The target is a CheW-like domain-containing protein from Pseudomonadota.

Target sequence: MKTAAKITTPHHNPHRYVLLHFDDRYLFVPQADVHAVEIIADAHLTRTATGSVGWFGHGSESPLFCLDKALSLLLEVPESREYFVLLKAAKQPFGLTCDEVENIDLQREHLHRQKLPTVMKTTFSPISQLVIYQSQLGCVCQGADLVHYLTQLSKQFMQGRR

Starting minibinder: MIDELSDEFAELIEEVIKHVSEEHQKLVTFLLQLVNKEFLFEVAEKARKKKSGRDQRRQKKDLKRTLKRFKEDFKEFFKELLDFL

Backbone model:
């Protein structure tokens, strides 16, 4: 039976990305920012007080989040989400569910990439660039920015429950 | 002034949507929603720093400059993007 392969490589592959697909959205995350890719069946799915949809790992350390097409929290995991990506973070990885995952080298593919203009870059947006891939639009997100974004969404969710 | 920013932004969004093919409308609509949130956040932050007197005139000048920069960057960004969609 196939085991989860380590996706991490030494520091020198800034062109390699993990492509997450969900709900007609494509997120490109640098491969160096990804701890692992797992299948949803290996996670413990449950409603939480933090807005996560469960956790992964022994001792329930890695929270698992689910986003809709507007990048808002979903509290239940759609059936299509067969995978999740574990994003590297300071304490424990953060999981983000998706329909499909693939590895891609953006430079080798000779893709059009377009930086967001300065006025669109704020502390809340996880998006740094757009990519045109196979006539489809994707969003480049640094892993740290995604983790920060998920953390802010979780804080907003917990504040709204009070 | 905030009402004027909202009207100009709505006109810009409408112009972008007119030139988007049906297959890309959902993606462009999503990106426009993200831009709207960031624009409103930036305007709100600058409005929160307002002060009285001479500072109010300086605040108005800063807001006008920010709007012009955002509008130009926004137009160039979507013009380039639509050439590839």

All structures and binding effects here are computed, not measured.

The first variant is K26D/Q33E/D73Q. In binder helix 2, Lys26 grazes target Arg25 and Gln33 has no steady partner; in helix 3, Asp73 skims target Pro117 and Val119. The modelled interaction gets stronger, and this becomes the parent, the design on which further replacements are made. Gln73 rests on Pro117 and Val119 and hydrogen-bonds to the target backbone at Thr118 and Val119. Its longer reach and amide donor may explain the gain, though no replacement is tested alone.

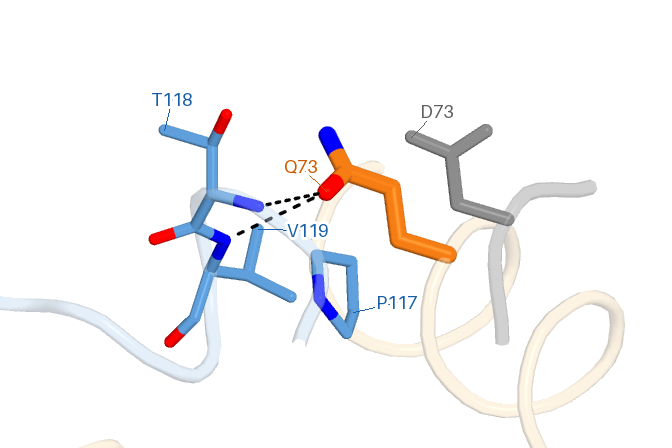
D73Q, with the old side chain gray, the new one orange, and target Pro117, Thr118 and Val119 blue. Only one of the repeated predictions is pictured each time, with dashes for its possible hydrogen bonds; only those that persist from model to model count as bonds in the text.

Q73N/L81Y shortens that glutamine and enlarges binder Leu81, which lies against target Gln114 and Leu130. The variant is predicted to bind more weakly. Asn73 keeps Val119 but loses the backbone hydrogen bonds, probably for lack of reach, and Tyr81 finds no lasting contact.

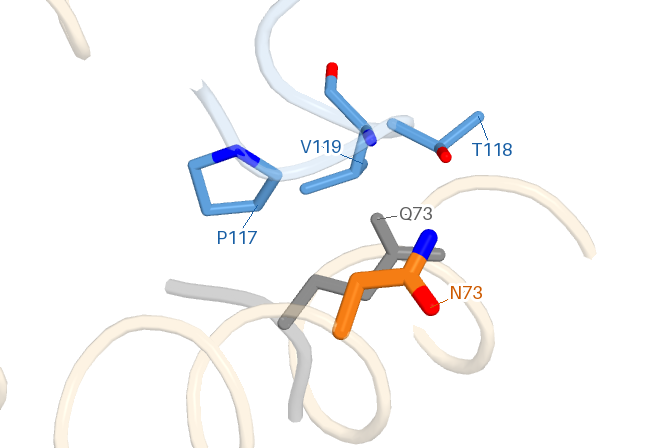
Q73N beside target Pro117, Thr118 and Val119.

F30Y/K37Y/F78Y puts tyrosine at binder positions that respectively cover target Arg25, Leu71 and Cys139, brush Ala70, and meet Met120. It comes out far behind in the prediction, with no reliable placement on the target. Burying new hydroxyls at largely nonpolar contacts may be costly.

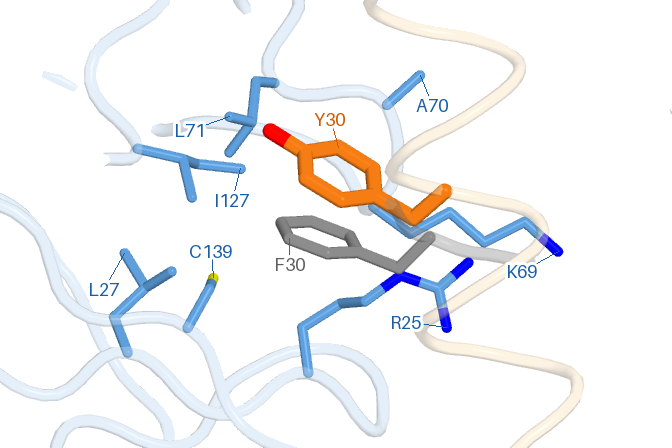
F30Y laid onto the parent's pose, near target Arg25, Leu71 and Cys139.

In H24Q/L27T/F70K, binder His24 starts out skimming target residues 135 to 137, Leu27 touches Arg25, Gln136 and Leu137, and Phe70 covers Val119. Binding is less likely, by the model, and the pose is uncertain. Making two hydrophobic contacts polar is a plausible cause.

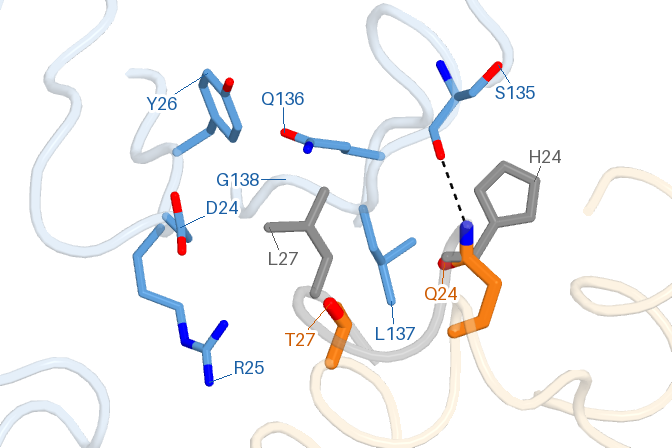
L27T and H24Q near target Arg25, Gln136 and Leu137.

V35L/E38R/F84L alters binder Val35 on target Met120, Glu38 with its hydrogen bond to target Thr122, and Phe84 on target His112. The modelled interaction weakens. Both leucines keep their partners, while Arg38 lies on Thr122 and Phe124 without the hydrogen bond. Binder Phe77 also loses Met120, so disturbed packing may contribute.

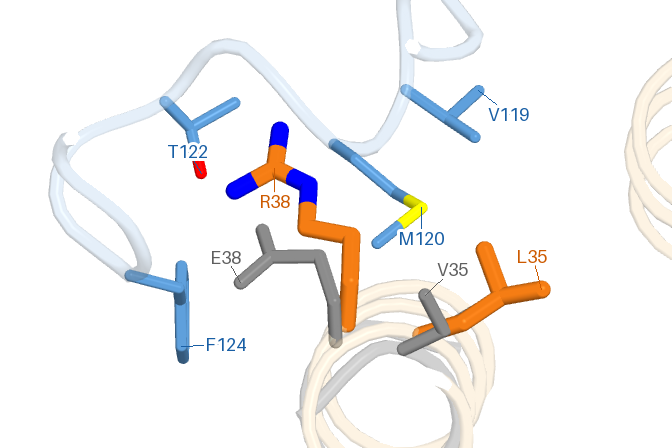
E38R and V35L near target Met120, Thr122 and Phe124, with the parent laid onto the new pose.

V28I/F41M/F77L changes binder Val28, just in reach of target Leu137; Phe41, on target Phe124; and Phe77, nestled among target Gln114, Leu116, Pro117, Met120 and Leu130. Predicted binding is much weaker, and no dependable pose emerges. Losing two aromatic contacts together may be too much, but their separate costs are unknown.

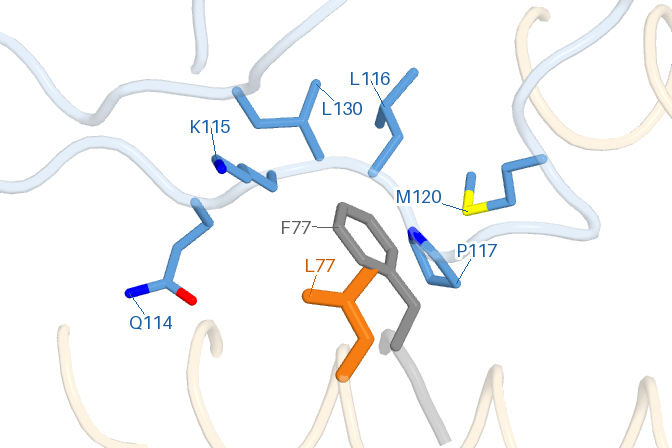
F77L among target Gln114, Leu116, Pro117, Met120 and Leu130.

E38G/F70A cuts back the binder side chains on target Thr122 and Val119. The pair is predicted to be harmless but no improvement, so the parent stays. Ala70 still meets Val119, while Gly38 makes only faint contact. Binder Gln73 loses its backbone hydrogen bonds, perhaps offset by new contacts, including a salt bridge from binder Asp26 to target Arg25.

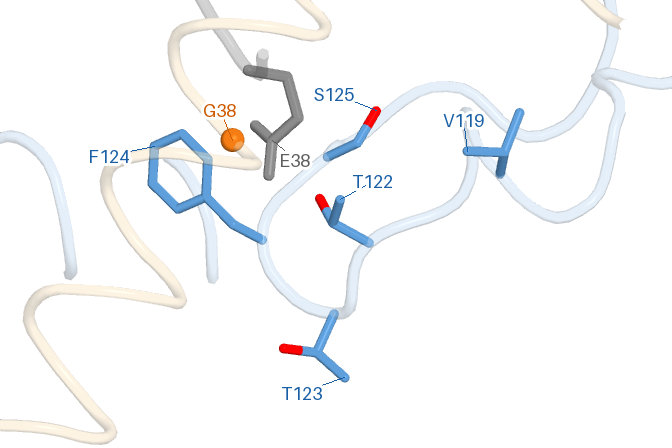
E38G beside target Thr122 and Phe124.

E33I/L85F replaces binder Glu33, which has no regular partner, and the terminal Leu85, which sits on target Ile132. This variant is far less likely to bind, by the model, and cannot be placed with confidence. The ring may fit poorly at Ile132, but the contacts do not settle the cause.

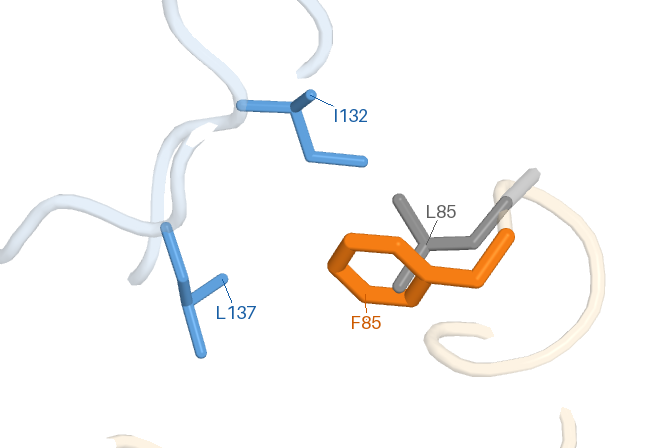
L85F near target Ile132 and Leu137.

F30V/E38R/R69Q changes binder Phe30 on target Arg25, Leu71 and Cys139, along with Glu38 on target Thr122 and Arg69 on target Val119. It comes out behind in the prediction. Val30 reaches only Ala70 and Leu71, and Gln69 hardly meets Val119. A new hydrogen bond from Arg38 to the backbone of target Lys121 apparently does not repay the lost packing.

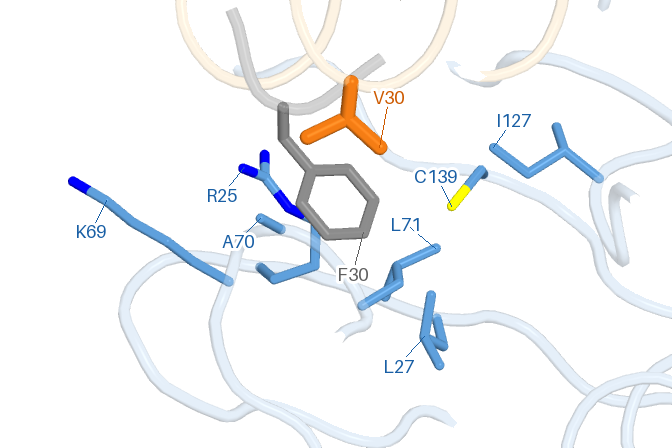
F30V near target Arg25, Ala70, Leu71 and Cys139.

V28L/K37R/E38P affects the binder's light contacts with target Leu137 and Ala70 and its hydrogen bond to Thr122. The combination is predicted to be harmful. Leu28 loses touch, although Arg37 bonds to the Ala70 backbone and Pro38 meets Thr122 and Ser125. Proline lacks a backbone amide hydrogen and may strain helix 2.

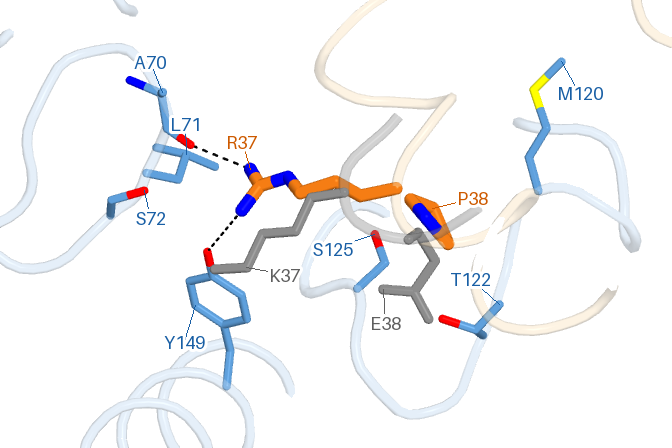
E38P and K37R near target Ala70, Thr122 and Ser125.

H24K/F30E/F77I replaces binder His24, lightly touching target Gln136 and its neighbours, and the rings facing target Leu71 and Pro117. The modelled interaction gets much weaker, leaving no trustworthy pose. A charge on the Leu71 patch and a smaller, branched residue at 77 could both undermine hydrophobic packing.

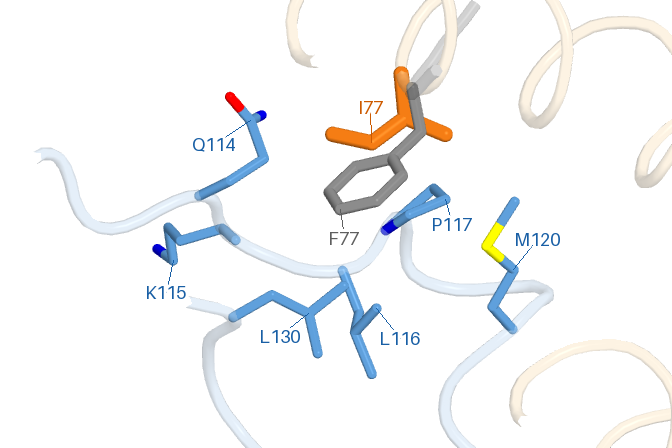
F77I among target Gln114, Pro117, Met120 and Leu130.

E33V/F70P/L81N changes the binder's unengaged Glu33, its Phe70 on target Val119, and its Leu81 on target Gln114 and Leu130. The prediction puts it far behind, without a settled binding mode. Proline probably distorts helix 3, and asparagine is a poor substitute for a nonpolar contact.

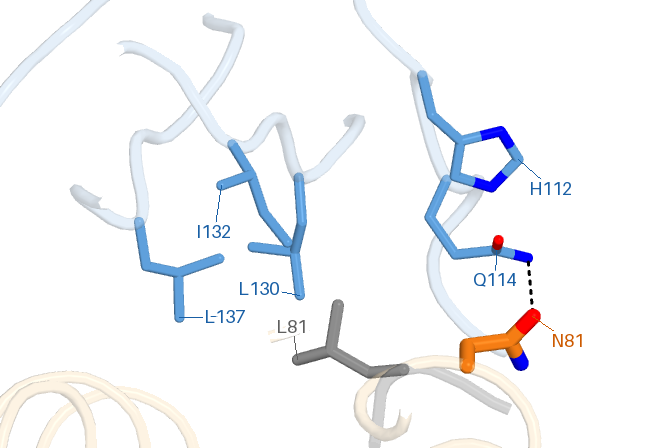
L81N near target Gln114 and Leu130.

D26L/L27K alters binder Asp26, at the fringe of target Arg25, and Leu27, against target Arg25, Gln136 and Leu137. It is predicted to bind far more weakly, and its position is unresolved. Lysine may be unwelcome between an arginine and a leucine, especially with the neighbouring acid gone.

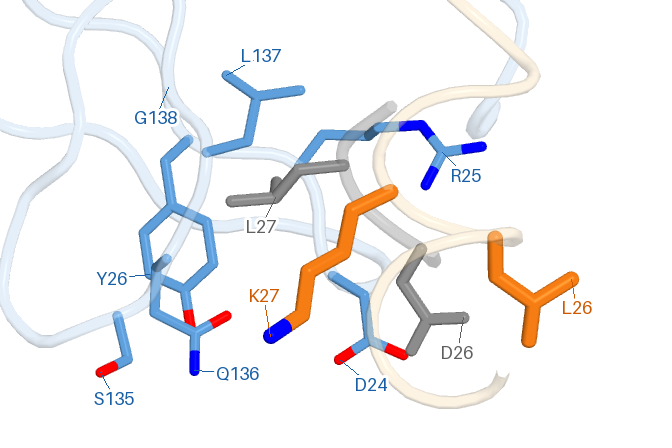
L27K and D26L near target Arg25, Gln136 and Leu137.

L34S/F77L/F84Y changes binder Leu34, which grazes target Ser125 and Ile127, plus the rings at target Pro117 and His112. It comes out about level in the prediction and is not kept. Leu77 loses Leu116 and Leu130, but Ser34 settles on Phe124 and Ser125, and Tyr84 adds Ile132. These gains may compensate; leucine at 77 is evidently tolerable in some combinations.

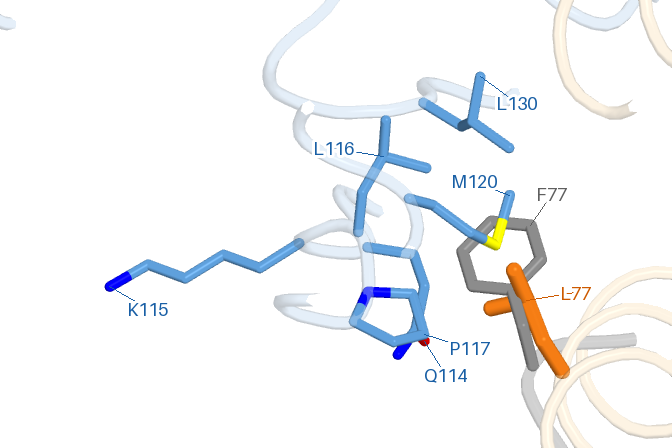
F77L beside target Gln114, Pro117 and Met120.

L81Y/F84Y places tyrosines where the binder meets target Gln114 and Leu130, and His112. The pair is predicted to be very harmful, and yields no reliable pose. Both variants carrying Tyr81 fall behind, whereas Tyr84 appears in a neutral one, so excess bulk at 81 is the likelier cause.

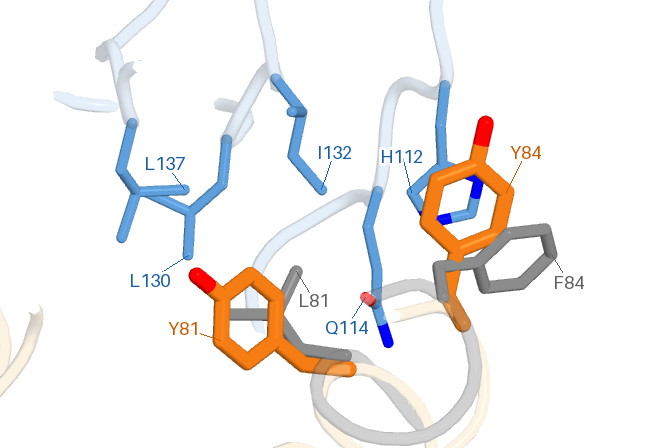
L81Y and F84Y near target His112, Gln114 and Leu130.

L34I/V35T replaces binder Leu34, loosely touching target Ser125 and Ile127, and Val35, on target Met120. The variant is predicted to bind more tightly and becomes the parent. Ile34 packs against target Phe124 and Ser125, Thr35 retains Met120, and the backbone of binder Leu81 gains a hydrogen bond to target Gln114. Helix 2 may now fit the target's loop more closely.

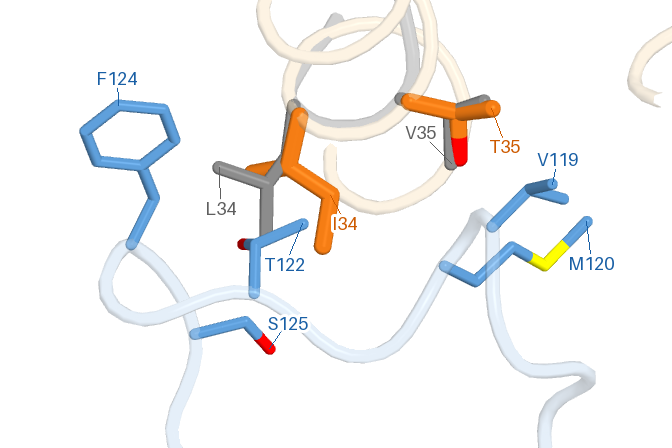
L34I and V35T near target Met120, Phe124 and Ser125, with the old binder laid onto the new pose.

E4Y/L27I/E38L changes binder Glu4, unengaged in helix 1; Leu27, now on target Arg25, Leu137 and Cys139; and Glu38, resting on target Thr122. The modelled interaction gets much stronger, and all three carry forward. The pose shifts, with Leu38 against target Phe124, Ser125, Pro126 and Tyr149. Ile27 keeps Leu137, binder Phe30 broadens its contacts, and Tyr4 has no steady partner. Leucine plausibly suits this aromatic patch better than a charge does, though its effect is not isolated.

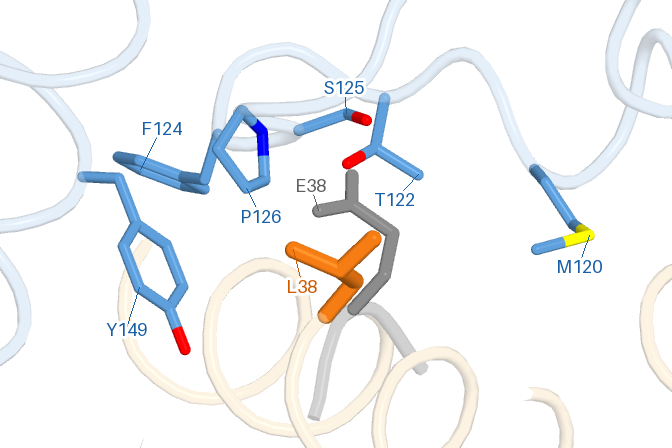
E38L near target Phe124, Ser125, Pro126 and Tyr149, with the old binder laid onto the new pose.

S6R/A44E/E45D alters binder Ser6, which lacks a stable contact, Ala44, just reaching target Gln156, and Glu45, on target Phe124. It comes out ahead in the prediction and is kept. Glu44 hydrogen-bonds to Gln156, Asp45 stays on Phe124, and Arg6 remains unengaged. The new bond is the most visible explanation, although the other replacements may contribute.

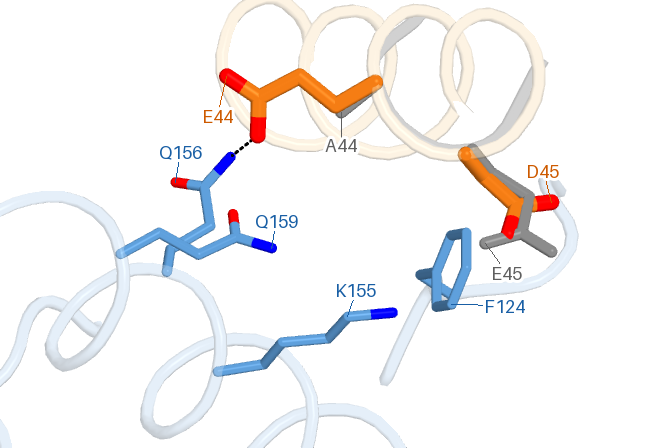
E45D and A44E near target Phe124, Lys155 and Gln156.

That variant is the best overall and is predicted to bind far more tightly than the start. It carries E4Y/S6R/K26D/L27I/Q33E/L34I/V35T/E38L/A44E/E45D/D73Q.

Final sequence: MIDYLRDEFAELIEEVIKHVSEEHQDIVTFLLEITNKLFLFEVEDKARKKKSGRDQRRQKKDLKRTLKRFKEQFKEFFKELLDFL

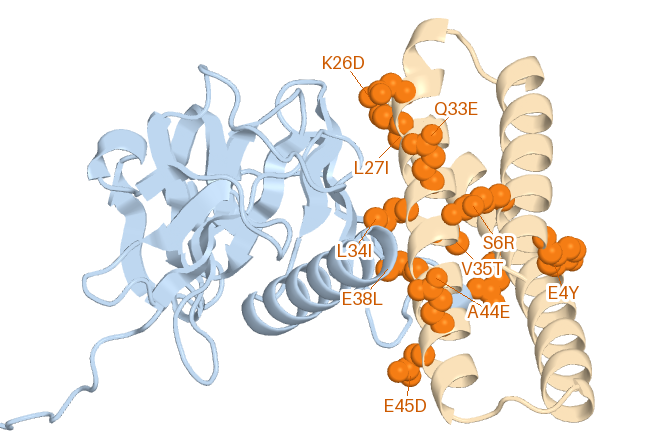
The final complex, with the target pale blue, the binder pale orange, and side chains that differ from the start as orange spheres.

The predictions favor a largely hydrophobic face across binder helices 2 and 3. On helix 2, Ile27 and Phe30 cover the target patch around Leu137 and Leu71, while aliphatic Ile34 and Leu38 and aromatic Phe41 gather around target Phe124 and Tyr149. On helix 3, Phe77 fills the site by target Pro117 and Leu130, with leucine preferred at 81 beside target Gln114.

Polar binder residues are favored where they reach a partner: Gln73 at the target's Thr118 and Val119 backbone, Asp26 at target Arg25 and Lys69, and Glu44 at target Gln156. Although replacements always come in groups, the predictions argue against polar or charged residues at binder positions 27 and 30, a smaller side chain at 30, tyrosine or asparagine at 81, and proline within either helix.